# Tuning a helical minibinder against an ASCH domain protein

The target is an ASCH domain-containing protein from Bacillota, possibly one domain of a longer chain. Its binding site is a stretch of nonpolar and aromatic side chains, with an acidic loop at one end and tyrosines and lysines toward the other.

Target sequence: MINVAEIITDPDFCQPYILYRKTTVFVGGRPKSSEKAIPRNGVIVAANTKDLLQVPEGDRAKGIIAVYDTEPLLVTNEAGISDEIEWREERYRLFQIWPYKDYGYYKALGERMVGD

Starting binder, 80 residues: GLEALRRFARKYPRKARRLFAARVIDALVDAEENDEDFGDGSSVYEAVLSLAGDEEALEEFLDNLSPRQMVALFEELMSR

Binder helix 2 lies along the site, helix 1 meets the acidic loop, and helix 5 reaches the target's N-terminal region. All structures and binding effects here are computed predictions, not measurements. In each round, a script applies mutations to the current lead, the best design so far. Target residues are labelled as such, and all others belong to the binder.

## The middle of helix 2 and its neighbours

Round 1 combines R6->Y and I25->Y, and the variant is predicted to bind far worse. In the starting design, R6 forms a salt bridge with target D10, while I25 nestles among target V4, I7, I8, Y68 and Y105. Tyrosine removes the charge at one position and probably crowds the other, though the variant cannot be placed reliably enough to confirm this.

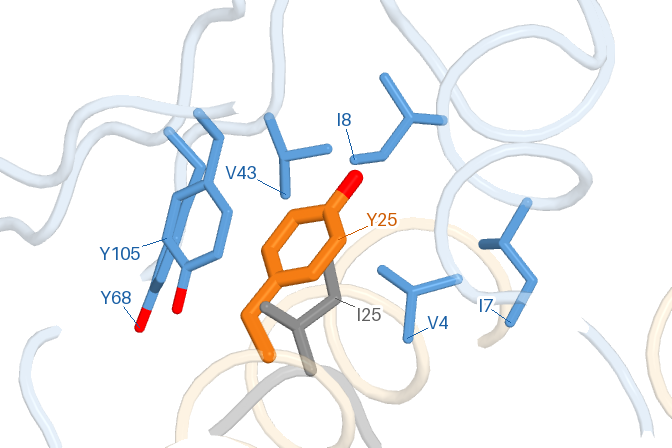
I25->Y, with the old side chain in gray, the new one in orange, and target V4, I7, I8, V43, Y68 and Y105 in blue. Each close-up shows one of several predicted models, with close polar atoms joined by dashes; some don't hold up in repeat predictions, and the text doesn't count them.

In round 2, D26->P with F74->K is also predicted to bind far worse. D26 normally hydrogen-bonds to target Y68 and pairs with target K107, and F74 rests against target I2 and I7. No dependable complex emerges, but proline may distort helix 2, and lysine is a poor partner for isoleucines.

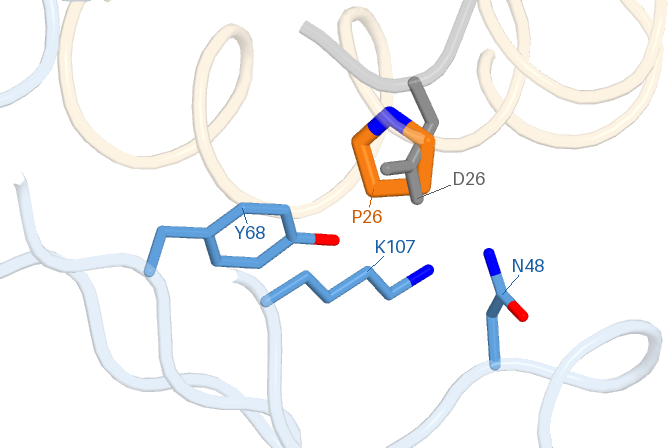
D26->P overlaid on the earlier design's pose, with target N48, Y68 and K107.

Round 3 tries D26->K and E75->L, giving much worse predicted binding. The new geometry is uncertain. Since E75 has no regular target partner, suspicion falls on the charge reversal beside target K107.

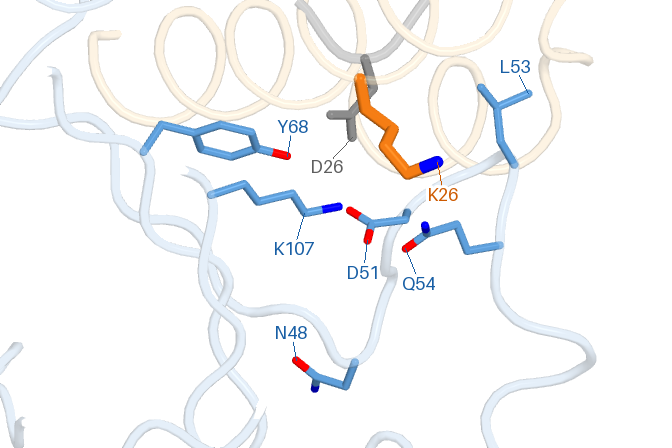
D26->K near target D51, Y68 and K107.

With L5->K, R14->I and A22->F, round 4 is predicted to bind far worse. In the current lead, L5 touches target I7 and F13, R14 hydrogen-bonds to the backbone of target P11, and A22 fits against target V45 and Y68. The variant finds no clear placement, and a buried charge, a lost hydrogen bond or an oversized ring could each be responsible.

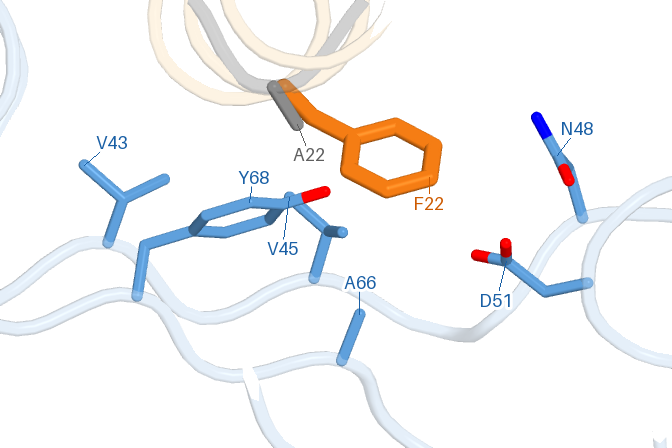
A22->F among target V43, V45 and Y68.

## The acidic loop and the tyrosine patch

Round 5, R10->H plus V29->M, is predicted to bind worse. H10 hydrogen-bonds to target D12 where arginine makes a salt bridge, and M29 keeps valine's contacts with target Y100, Y103 and Y105. Elsewhere, L28 loses target I2 and F74 loses target I7, so weaker charge pairing or a shifted fit may be the cause.

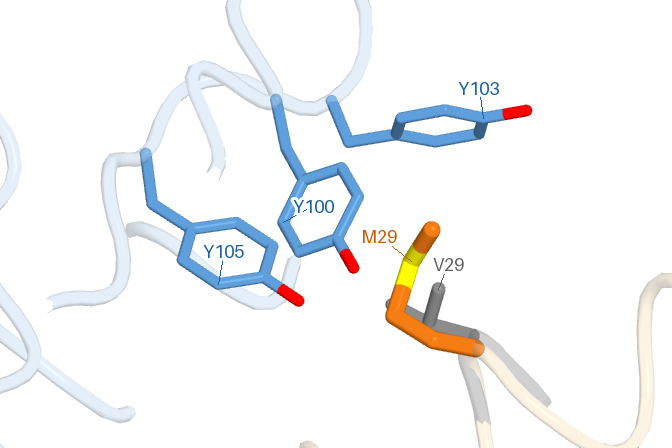
V29->M beside target Y100, Y103 and Y105.

R17->K and F20->Y, in round 6, also make predicted binding worse. R17 both pairs with target D12 and lies against target F13, which F20 only grazes. The variant's contacts are unresolved, but arginine's flat, charged tip may serve that double role better than lysine can.

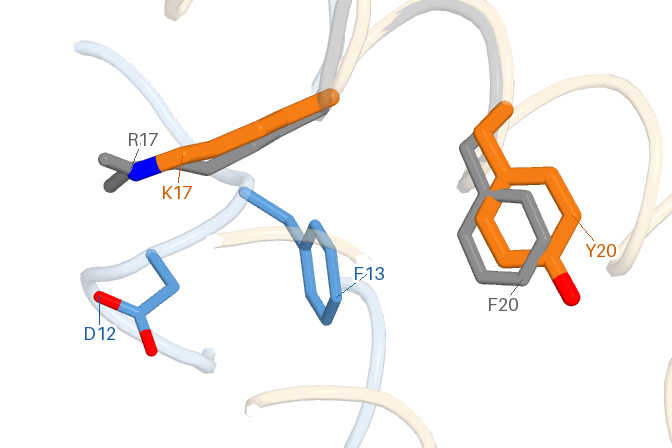
R17->K and F20->Y with target D12 and F13.

Round 7 brings V24->A and D26->Y, and is predicted to bind far worse. V24 only brushes target I7, so the likelier cost is replacing the acid beside target K107 with a bulky ring. There is no trustworthy arrangement to check this against.

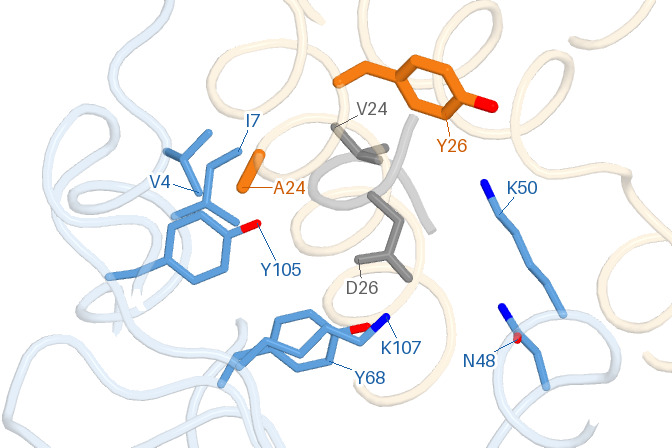
D26->Y and V24->A overlaid on the earlier design's pose, near target I7, Y68 and K107.

In round 8, R17->Q, A22->G and D30->N together are predicted to bind far worse. The variant's position is unclear, but neutral amides cannot keep the salt bridges from R17 to target D12 and from D30 to target K50. Glycine also removes the methyl group facing target V45 and Y68, and may loosen the helix.

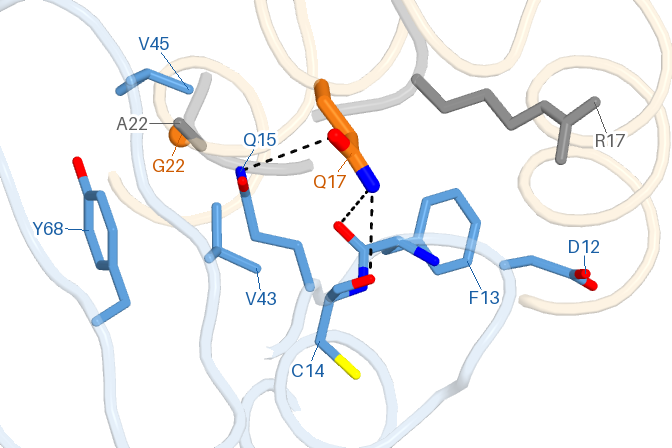
R17->Q and A22->G with target D12, F13, V45 and Y68.

Round 9 introduces R10->E, F20->W and D26->L, again with far worse predicted binding. No convincing complex results. Glutamate would be expected to repel target D12, tryptophan adds bulk near target F13, and leucine cannot reproduce aspartate's polar bonds to target Y68 and K107.

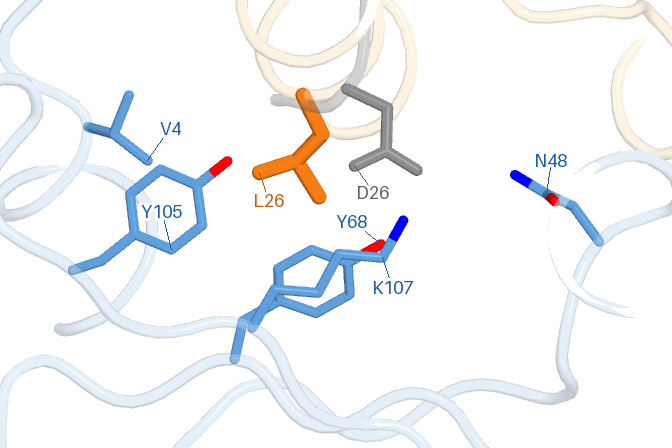
D26->L near target Y68, Y105 and K107.

The round 10 pair, K15->L and R17->Y, is predicted to bind far worse. Removing K15 should ease repulsion from target R88, so losing the bridge between R17 and target D12 is the more plausible cause. The new contacts cannot be read reliably.

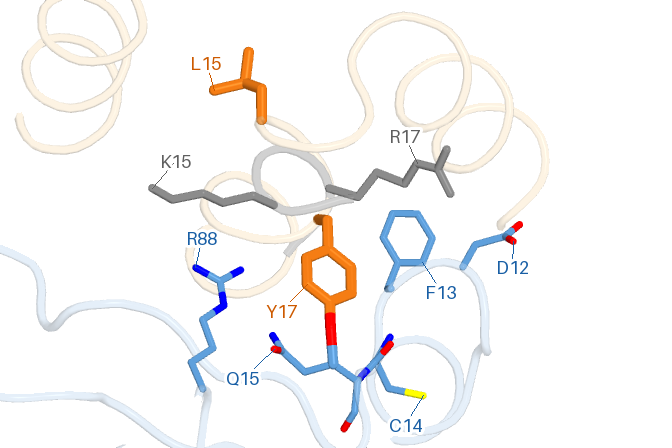
R17->Y and K15->L with target D12, F13 and R88.

Round 11 makes A21->L, R23->Q and E75->P, and is predicted to bind worse. A21 sits against target F13, while R23 just reaches target N48. Leucine may be too large and proline may disturb helix 5, though the variant's placement is uncertain. The starting design remains the current lead.

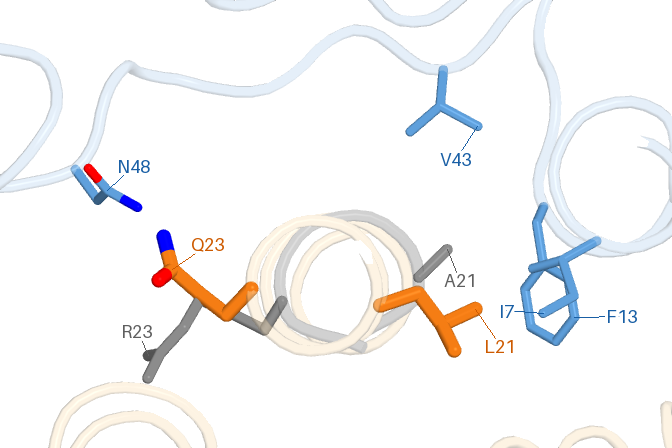
A21->L and R23->Q near target I7, F13, V43 and N48.

## The periphery and the flanking helices

Round 12 pairs G39->E with L51->A, is predicted to bind better, and becomes the current lead. Neither loop position 39 nor helix 3 position 51 consistently touches the target, before or after, so the contacts do not explain the gain.

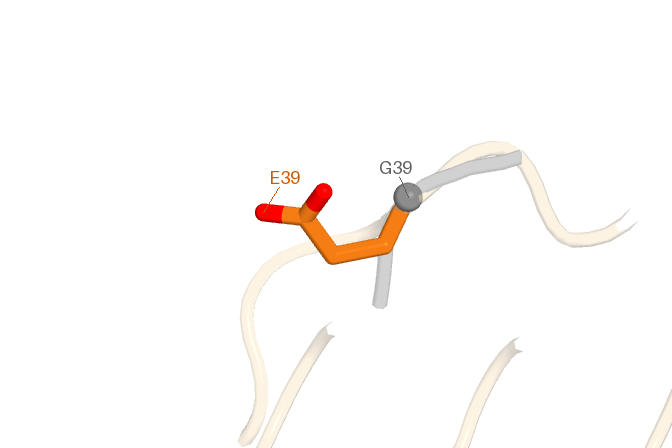
G39->E, with no target residue close enough to draw.

In round 13, A9->L and E75->Y give better predicted binding, and both are carried forward. L9 offers target F13 a larger nonpolar surface, and Y75 adds a hydrogen bond to the backbone of target I2. Either could help. R18 also gains contact with target F13, and L28 with target M1. Meanwhile D30 loses its bridge to target K50, and R10 lies less closely against target D12.

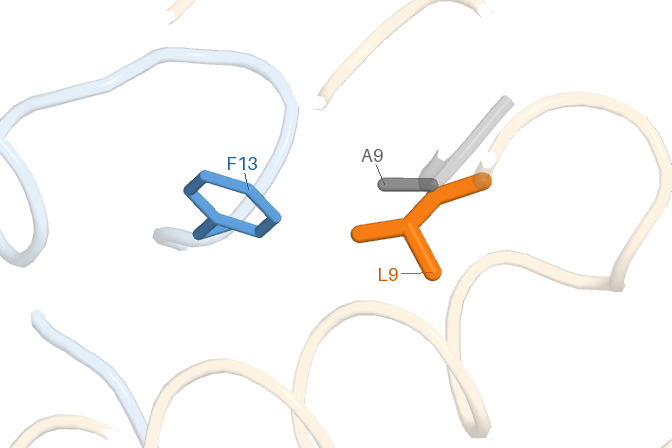
A9->L beside target F13.

Round 14, A16->M with Y75->L, is predicted to bind worse. Position 16 stays clear of the target, whereas L75 cannot make tyrosine's hydrogen bond to target I2, and L28 parts from target M1. This suggests that Y75 is useful, although an indirect cost of M16 remains possible.

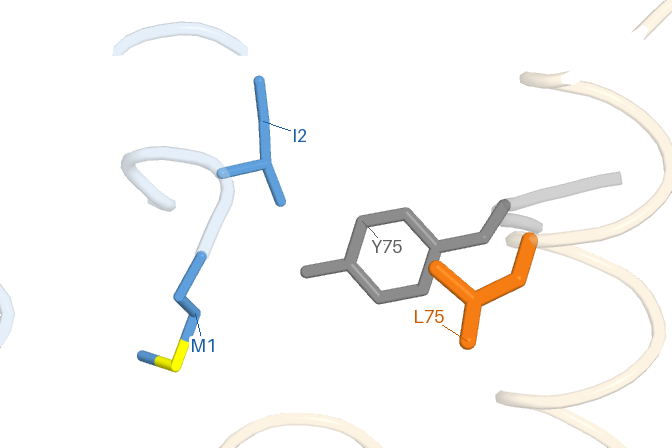
Y75->L near target M1 and I2.

## Along helix 2 and its edges

K15->E, E32->D and E46->D leave predicted binding about the same in round 15, and are not kept. E15 turns repulsion from target R88 into a salt bridge. D32 retains contact with target M1 and Y103 and adds a hydrogen bond to the latter, while position 46 stays off the interface. Y75 loses its bond to target I2, perhaps offsetting these gains.

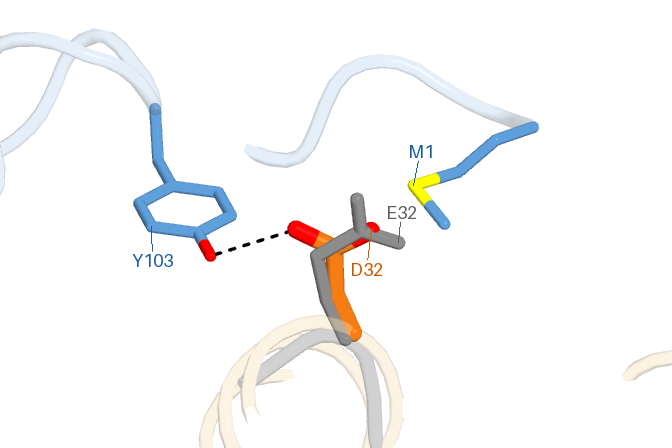
E32->D with target M1 and Y103.

Round 16 combines R6->S and A21->P, and is predicted to bind far worse. Serine gives up arginine's bridge to target D10 and its contact with target D12. P21 still touches target F13, but R18 no longer rests against target F13 and Q15, nor R23 against target N48, consistent with proline distorting helix 2.

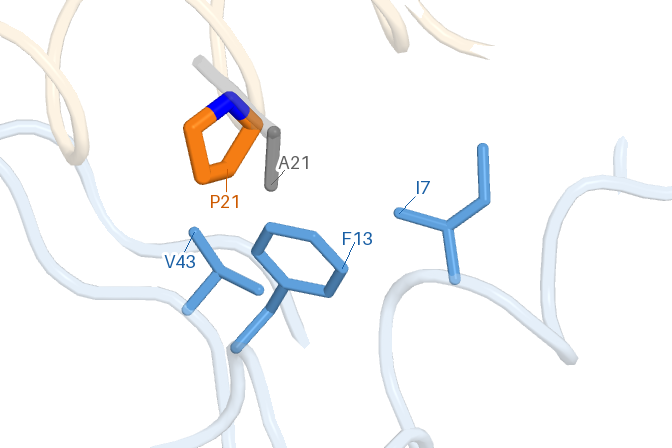
A21->P among target I7, F13 and V43.

With D30->E, E36->L and L49->E, round 17 is predicted to bind better and becomes the current lead. The longer E30 makes glancing contact with target K50, which may add some attraction. Positions 36 and 49 have no lasting target partners in either form, so the contacts explain little of the improvement.

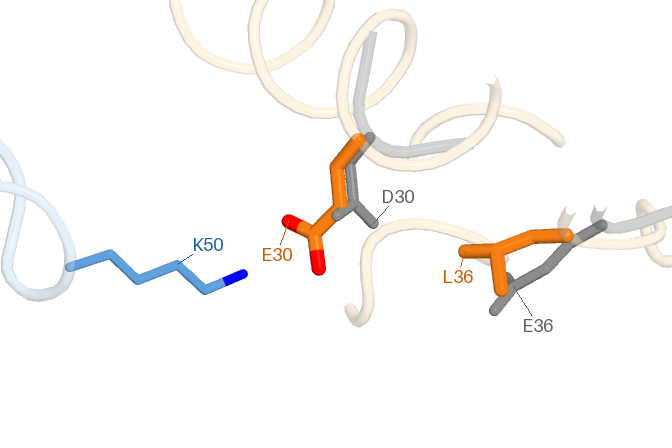
D30->E and E36->L with target K50.

Round 18 tries R18->P and S42->E, which are predicted to bind about as well as the current lead and are not adopted. P18 still touches target Q15 but loses the hydrogen bond to it and the contact with target F13. Position 42 stays off the interface. R6 replaces R10 in bridging to target D12, R17 settles against that aspartate, A21 reaches target V43, and R14 releases target P11. These exchanges may roughly cancel.

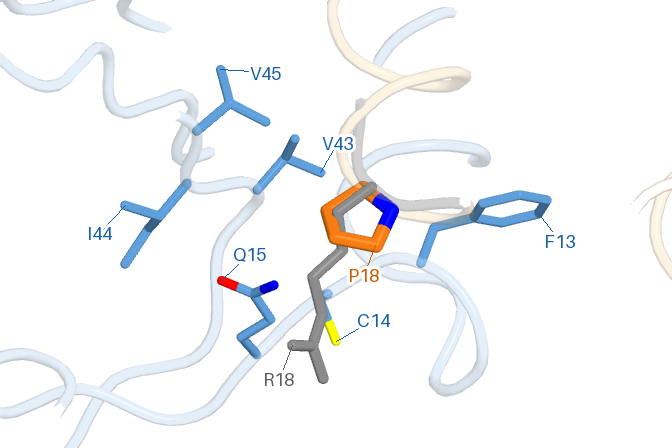
R18->P near target F13, Q15 and V43.

In round 19, G1->S, R18->P and L62->M leave predicted binding essentially unchanged, and the current lead stands. Positions 1 and 62 do not engage the target, and the same contact exchanges recur, with F74 also losing target I7. Proline may be tolerated at 18 because it lies nearer the start of helix 2 than 21 or 26.

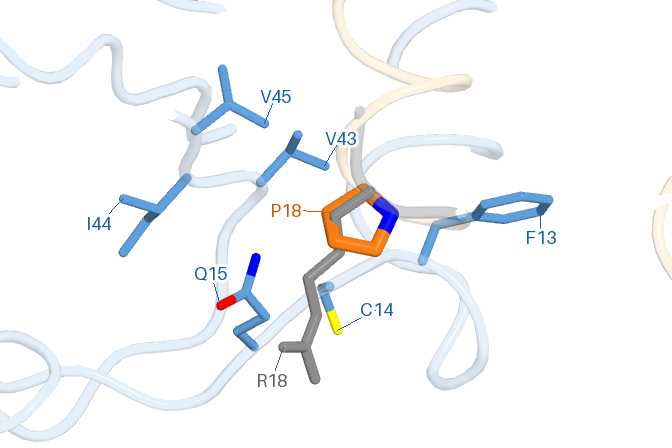
R18->P with target F13, Q15, V43 and V45.

## What the target asks of a binder

The best design is that of round 17, predicted to bind far better than the start. It carries A9->L, D30->E, E36->L, G39->E, L49->E, L51->A and E75->Y, and its interface is modelled with confidence.

Final sequence: GLEALRRFLRKYPRKARRLFAARVIDALVEAEENDLDFEDGSSVYEAVESAAGDEEALEEFLDNLSPRQMVALFYELMSR

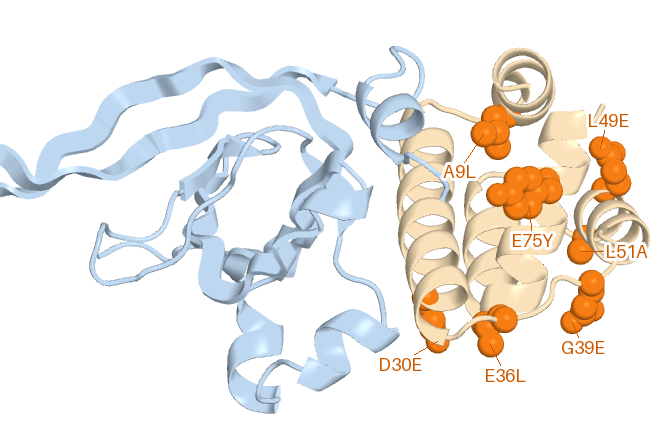
The final complex, with the target in pale blue, the binder in pale orange, and side chains that differ from the start as orange spheres.

Every round changes several residues, so preferences at single positions are inferences. The predictions favor keeping the central face of helix 2: small alanines at 21 and 22, isoleucine at 25 in the nonpolar patch, valine at 29 against the target's tyrosines, and aspartate at 26 for target Y68 and K107. At the acidic loop, they favor arginines at 6, 10 and 17 for target D10 and D12, with leucines at 5 and 9 against target F13.

The predicted gains come from around this core, in designs that add L9, Y75 or E30, or change residues outside the interface. Position 18 is comparatively forgiving. The predictions disfavor bulky replacements at 21, 22 or 25, loss of the charges at 6, 17 or 26, lysine against nonpolar surfaces, and proline or glycine in the middle of helix 2.